# Mutating a minibinder against a Parabasalia thioredoxin family protein

The target was a thioredoxin family protein from Parabasalia.

Target sequence: MEHPVNLSLFNGTFDELSNVVGGANGLVVTVFGAHWCPPCKRYAEALPSIAIEYPKVTFLQINADESVELVQHYGIFSIPHTKFLKAGQGNQIQELAAITGFDLSQIKTKIQQYGN

Starting binder, 94 residues: MEKYEELKEALEKLEELMRRYYEDGDEDFVKGLEEIKEAIEDLVEDYGNETAEEIYDQFLYAYENPKDEEDEEEVMQLASNVAFQFKLLLKEEQ

Co-folded model of the target and the binder:
Amino acid sequence: MEHPVNLSLFNGTFDELSNVVGGANGLVVTVFGAHWCPPCKRYAEALPSIAIEYPKVTFLQINADESVELVQHYGIFSIPHTKFLKAGQGNQIQELAAITGFDLSQIKTKIQQYGN
Amino acid sequence: MEKYEELKEALEKLEELMRRYYEDGDEDFVKGLEEIKEAIEDLVEDYGNETAEEIYDQFLYAYENPKDEEDEEEVMQLASNVAFQFKLLLKEEQ
Repeated sequence: MEHPVNLSLFNGTFDELSNVVGGANGLVVTVFGAHWCPPCKRYAEALPSIAIEYPKVTFLQINADESVELVQHYGIFSIPHTKFLKAGQGNQIQELAAITGFDLSQIKTKIQQYGN
Repeated sequence: MEKYEELKEALEKLEELMRRYYEDGDEDFVKGLEEIKEAIEDLVEDYGNETAEEIYDQFLYAYENPKDEEDEEEVMQLASNVAFQFKLLLKEEQ
């Protein structure tokens, strides 16, 4: 499996996430998960292929056990959790959509909707 | 303090059971899922709140009413939801 340049682990703060989103030239997809979570593992296994298919999209994997600030900020109560983000005014993050659970078809639909 | 450490240990047991369930595959599927259910049940009984009980009820319904043998994804998602709820409760007690 190729390691796509547009897929990375993110372990920073909300301010650091805002900088990544603000510096991106398009859609940023964040995926919250954990290693003990079976559907999260299936998502993580599929994610490299998704990133290769949508090379203009930035994909960030976030460990929900470690990223307490982000989990609290977004009120995340279930994993895996996917957010579809883009830059807003003043280095703010605009949330376009969110998906709870691993639903590959729905995830790709949202990427196609917002990824251009 | 002591209750916090007991919750942490019980939750770590559930996490390990779920991780092994994914990695071990079908060989001990029925026994593995039963162990996960029992660990969830113990967590909810000893440490649950209204939210955890609601999520557990959804899990138990799916566990007891499978549409077919291949419908384990829903059961495991609900188990993950219970586990994650306790992860959140554990963080609040810090």

All structures and outcomes here were computed, and none was measured experimentally.

## Y22L/K87R

Binder loop residue Y22 lay against target P38, K41 and R42 and hydrogen-bonded to E45, while K87, on helix 4, formed a salt bridge with target D65. The mutant underperformed the starting design, the first incumbent, in silico. R87 kept the bridge, but L22 reached only P38 and K41, making the shorter side chain the likelier culprit.

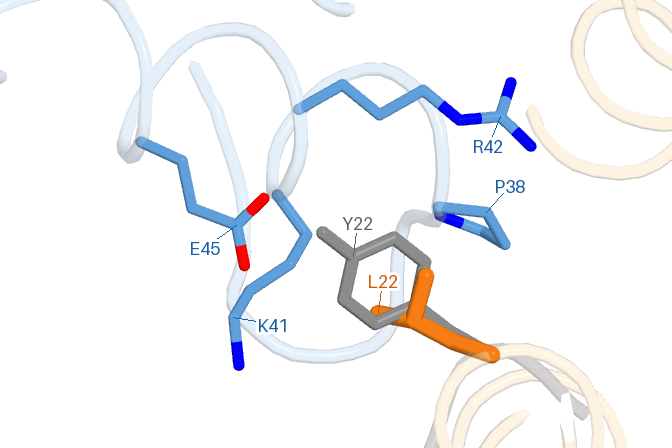
Y22L beside target P38, K41, R42 and E45, with the old side chain gray, the new one orange and target residues blue. Throughout, dashed lines are the polar contacts of just the one model drawn; the discussion ignores those that don't recur across predictions.

## E15L/F84I

On helix 1, E15 touched target W36 near the like-charged D65. Binder F84 nestled among target W36, A64 and I76 through I79. This mutant was far inferior by the score and could not be placed reliably on the target. Branched isoleucine probably could not fill the ring's space, although E15L may have contributed.

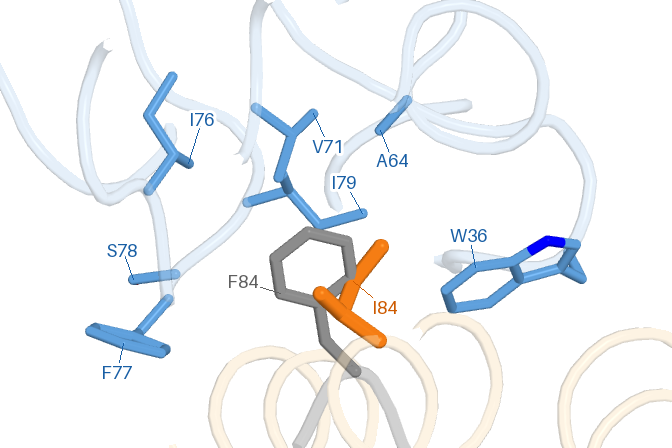
F84I with target W36, A64, V71 and I76 through I79.

## R19I/A83K

Binder R19 only grazed target H35 and W36, and A83 rested on W36. The pair was expected to hurt. I19 settled against both residues, K83 stayed on W36, and binder E15 gained a hydrogen bond to H35. These contacts did not explain the setback, though lysine may have been awkward in alanine's space.

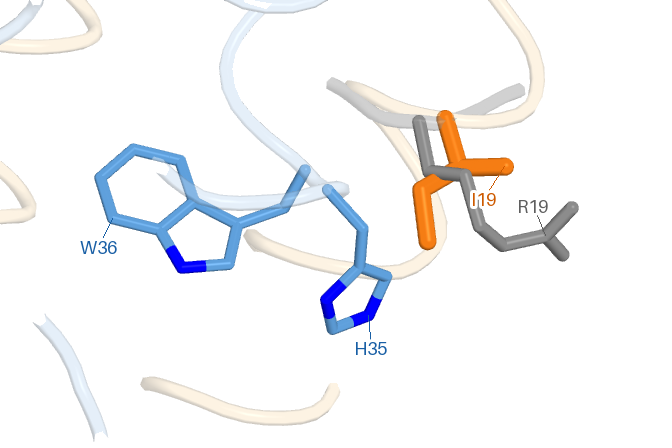
R19I with target H35 and W36.

## Y22F/A83G

Y22F removed the hydroxyl bonded to target E45, and A83G the methyl resting on target W36. The modelled interaction got much weaker. F22 lost E45, and G83 hardly reached W36. Glycine also tends to destabilize helices, so either mutation could have been responsible.

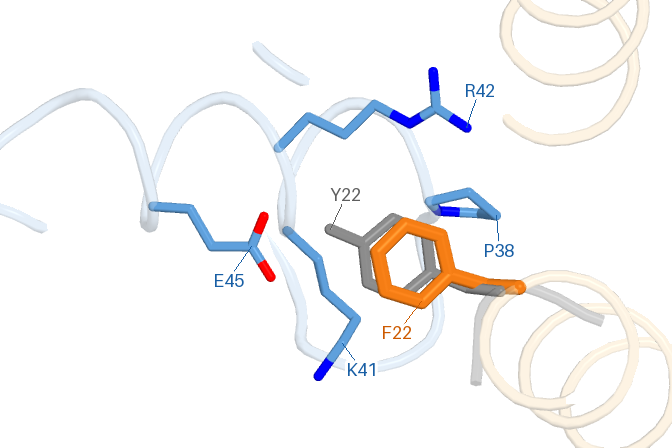
Y22F with target P38, K41, R42 and E45.

## E2S/R19S

Binder E2 had no lasting target contact, and R19 skimmed target H35 and W36. The mutant outperformed the incumbent in silico and replaced it. S2 remained uninvolved, but the S19 backbone hydrogen-bonded to target K41, which also gained a salt bridge with binder E23. Binder E73 stopped packing on target R42. Removing a bulky positive side chain may have let K41 approach.

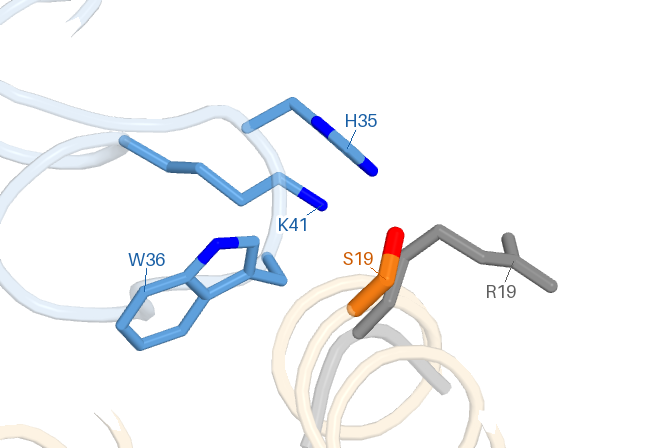
R19S with target H35, W36 and K41.

## E15F/Y22W

In the new incumbent, E15 lay on target W36 near D65, and Y22 met target K41, R42 and E45. The modelled interaction got weaker. F15 stayed on W36 and W22 added target P38, but the hydrogen bonds from position 22 to E45 and from S19 to K41 disappeared. The larger rings may have displaced these polar partners.

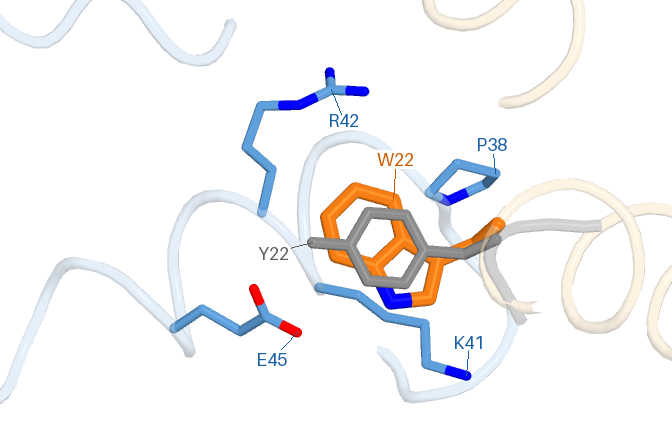
Y22W with target P38, K41, R42 and E45.

## E23Q/K87L

Binder E23 and K87 formed salt bridges with target K41 and D65, respectively. The mutant was about level by the score, and the incumbent stayed. Both bridges vanished and binder F84 lost target W36, although L87 still touched D65. Neither bridge seemed essential, perhaps because water competes for exposed charges.

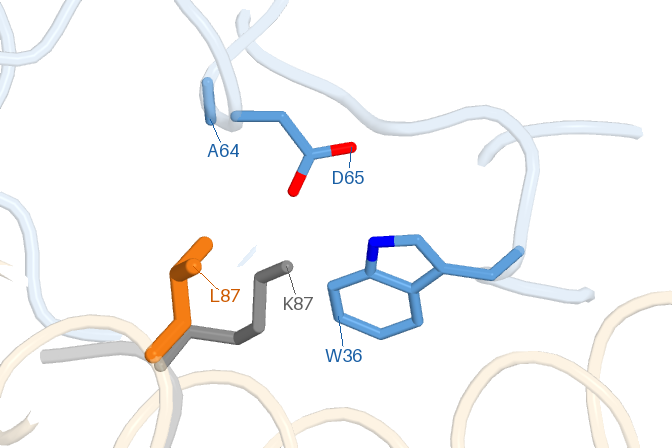
K87L with target W36, A64 and D65.

## S19F/F84N

The binder's S19 backbone bonded to target K41, and F84 occupied the patch formed by target W36, A64 and I76 through I79. The mutant underperformed badly in silico, with no dependable binding arrangement. Small, polar asparagine probably suited this largely hydrophobic patch poorly, though F19 might also have crowded the interface.

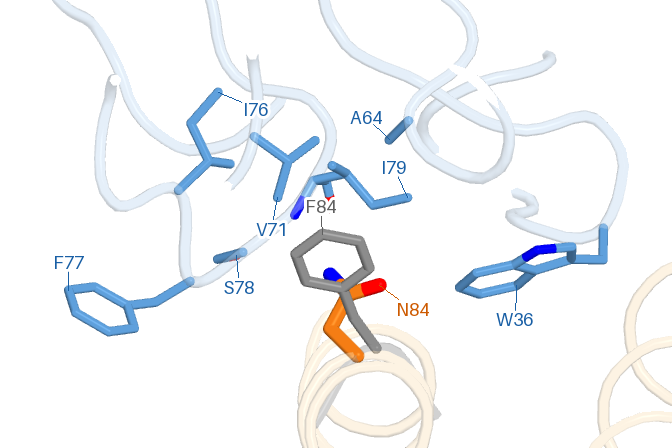
F84N, laid onto the earlier design's pose, with target W36, A64, V71 and I76 through I79.

## Y22I/L88F

Binder Y22 contacted target K41, R42 and E45, while L88 brushed target V71, I76 and F77. The result was inferior by the score. I22 touched only P38 and K41, F88 merely grazed F77, and K41 lost its bonds to binder S19 and E23. Losing tyrosine's reach plausibly loosened this edge.

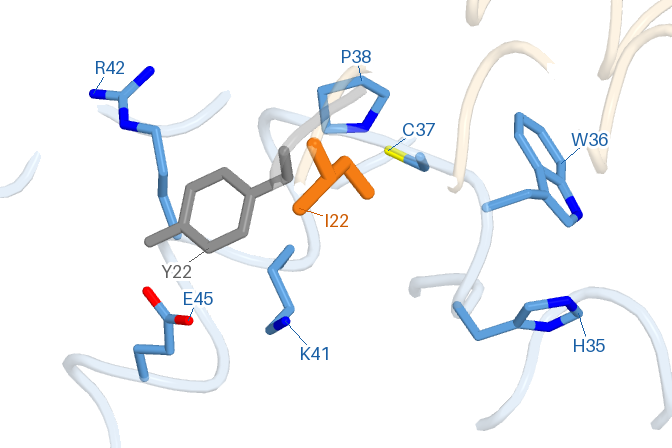
Y22I with target H35 through P38, K41, R42 and E45.

## S80T/L88D

On helix 4, S80 lightly touched target W36 through P39 and I79, and L88 skirted target V71, I76 and F77. These mutations were expected to hurt. T80 packed against W36, C37 and I79, and binder K87 reached W36, but D88 made no lasting contact. A charge beside hydrophobic residues, or crowding at position 80, may have outweighed the added packing.

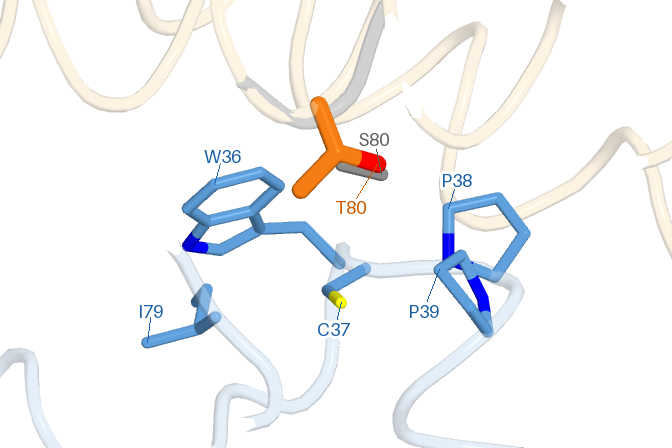
S80T with target W36 through P39 and I79.

## Y21I/E73K

Binder Y21 had no stable target contact, and E73 formed a salt bridge with target R42. The modelled interaction got stronger, and the mutant became the incumbent. I21 now packed on target P38, and K73 lay against R42 despite their like charges. Target K41 lost contact with binder Y22 and E23. Hydrophobic packing on the proline may have compensated, but neither mutation was tested alone.

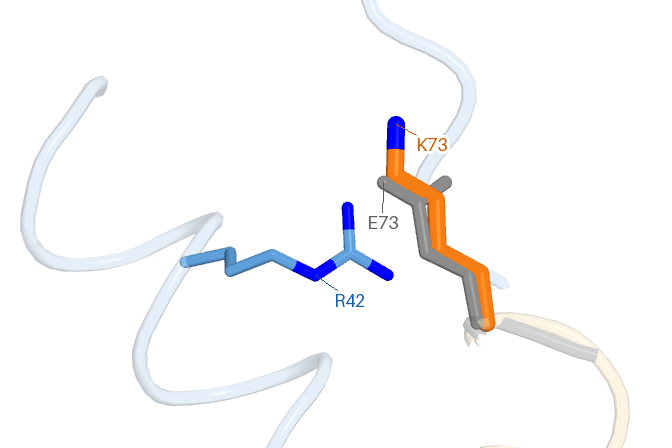
E73K with target R42.

## L60V/A83L

L60, on binder helix 3, had no regular target partner, while A83 sat on target W36. The mutant underperformed in silico. V60 stayed out of contact, L83 remained on W36, and binder K87 joined it there. Leucine may have been too bulky, or V60 may have disturbed the binder's own packing.

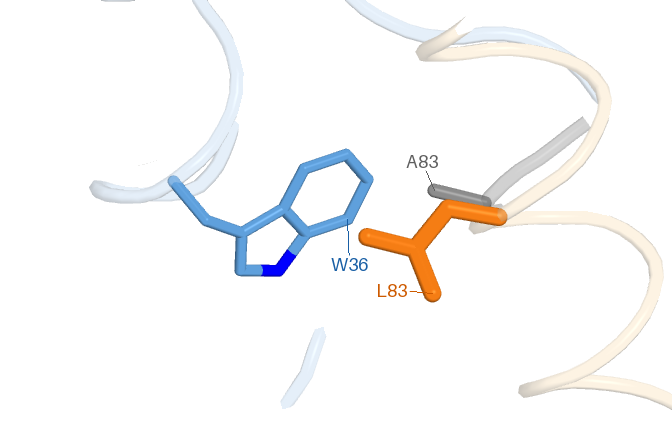
A83L with target W36.

## P66A/N81D

Binder P66 lay in a loop without steady target contact, and N81 hydrogen-bonded to target S78. The mutant was superior by the score and took over as incumbent. A66 made no lasting contact and D81 kept the bond, leaving the gain unexplained by contacts. Aspartate may simply have been a better acceptor for the serine.

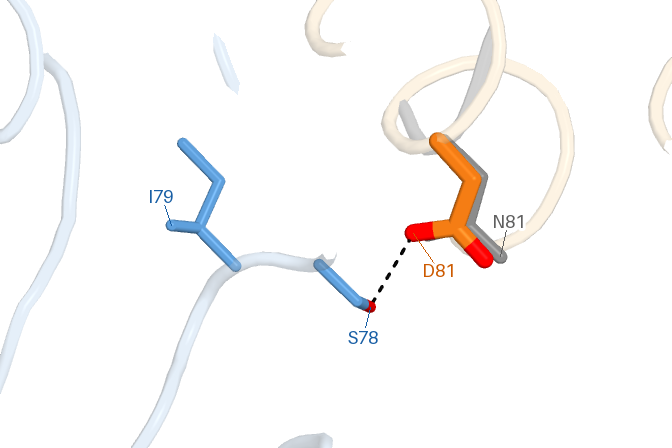
N81D with target S78 and I79.

## S80I/A83L

Binder S80 now rested on target P39, and A83 on target W36. The modelled interaction weakened sharply. I80 spread across target W36 through P39 and L83 stayed on W36. Binder Y22 regained target K41 and E45, but M18 and I21 both lost target P38. Extra bulk on helix 4 probably pried helix 1 off the proline.

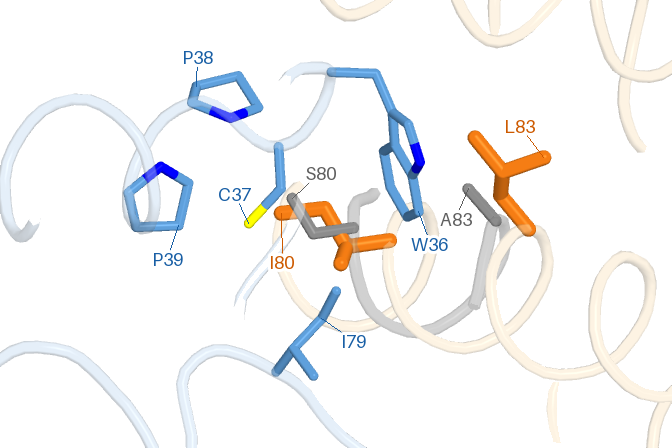
S80I/A83L with target W36 through P39 and I79.

## Y4R/K73D

Binder Y4 made no sustained target contact, and K73 lay against the like-charged target R42. The mutant proved inferior by the score. R4 remained uninvolved, D73 formed a salt bridge with R42, and binder Y22 regained target K41 and E45. However, I21 left target P38, suggesting that the polar contacts came at the expense of more useful packing.

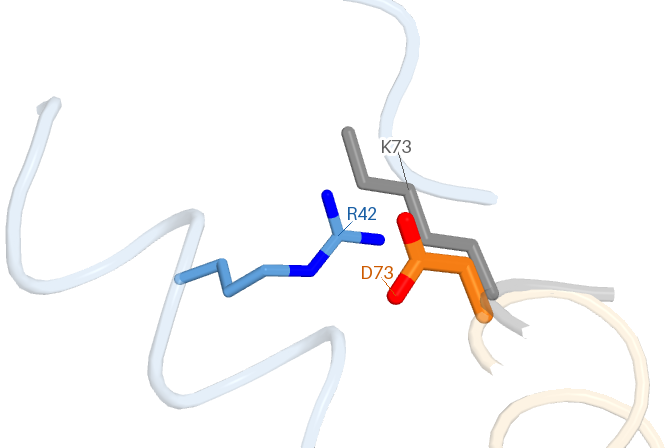
K73D with target R42.

## K13L/Y56F

Neither K13, on binder helix 1, nor Y56, on helix 3, touched the target consistently. The mutant performed about the same in silico and was not kept. Both replacements also stayed off the interface, which probably explained the tie.

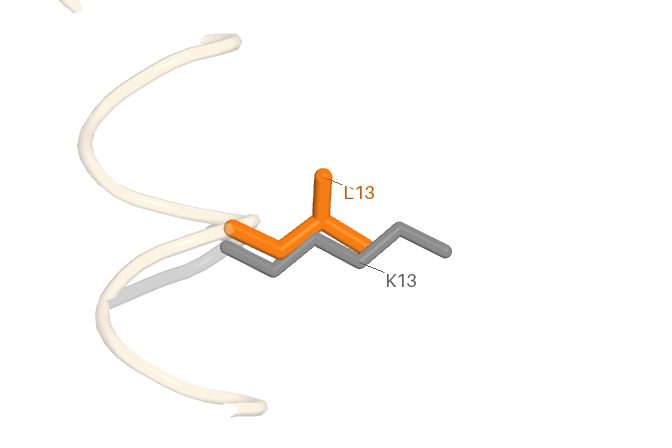
K13L, with no target residue close enough to be drawn.

## S19D/M76Q

Binder S19 touched target W36 and bonded to K41 through its backbone, while M76 covered target P38. The pair was expected to hurt greatly. D19 formed a salt bridge with K41, and Q76 stayed on P38 while hydrogen-bonding to target R42. Binder Y22 regained K41 and E45, but I21 lost P38 and S80 shifted from target P39 to C37. Polar bonds again seemed a poor exchange for hydrophobic cover.

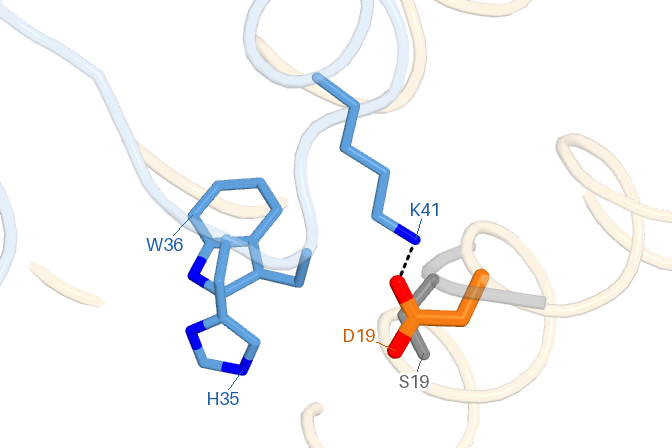
S19D with target H35, W36 and K41.

## What this target wants from a binder

The best design carried E2S/R19S, Y21I/E73K and P66A/N81D. It was far superior to the start by the score, with a confidently predicted interface.

Final sequence: MSKYEELKEALEKLEELMSRIYEDGDEDFVKGLEEIKEAIEDLVEDYGNETAEEIYDQFLYAYENAKDEEDEKEVMQLASDVAFQFKLLLKEEQ

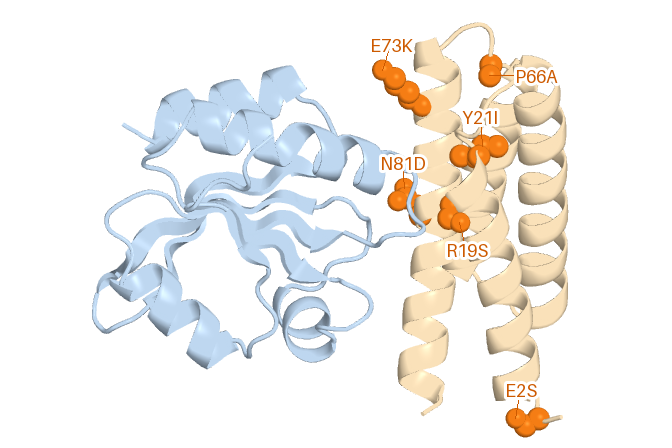
The final complex, with the target pale blue, the binder pale orange and side chains that differ from the start as orange spheres.

Because mutations came in pairs, preferences at single positions remained inferences. The predictions favored an aromatic anchor at binder F84, against target W36, A64 and I76 through I79, and hydrophobic cover for target W36 and P38 from binder M18, I21 and M76. They favored small side chains at binder 19, 80 and 83, with alanine rather than glycine at 83. Tyrosine remained preferred at 22, although its bond to target E45 was absent from the final design.

Polar support came from binder Q77 bonding to the backbone of target I79, D81 to target S78, and K87 and K91 to target D65, though the K87 bridge appeared dispensable. The predictions argued against replacing F84, adding bulk beside target W36, or gaining salt bridges to target K41 and R42 at the cost of packing on P38.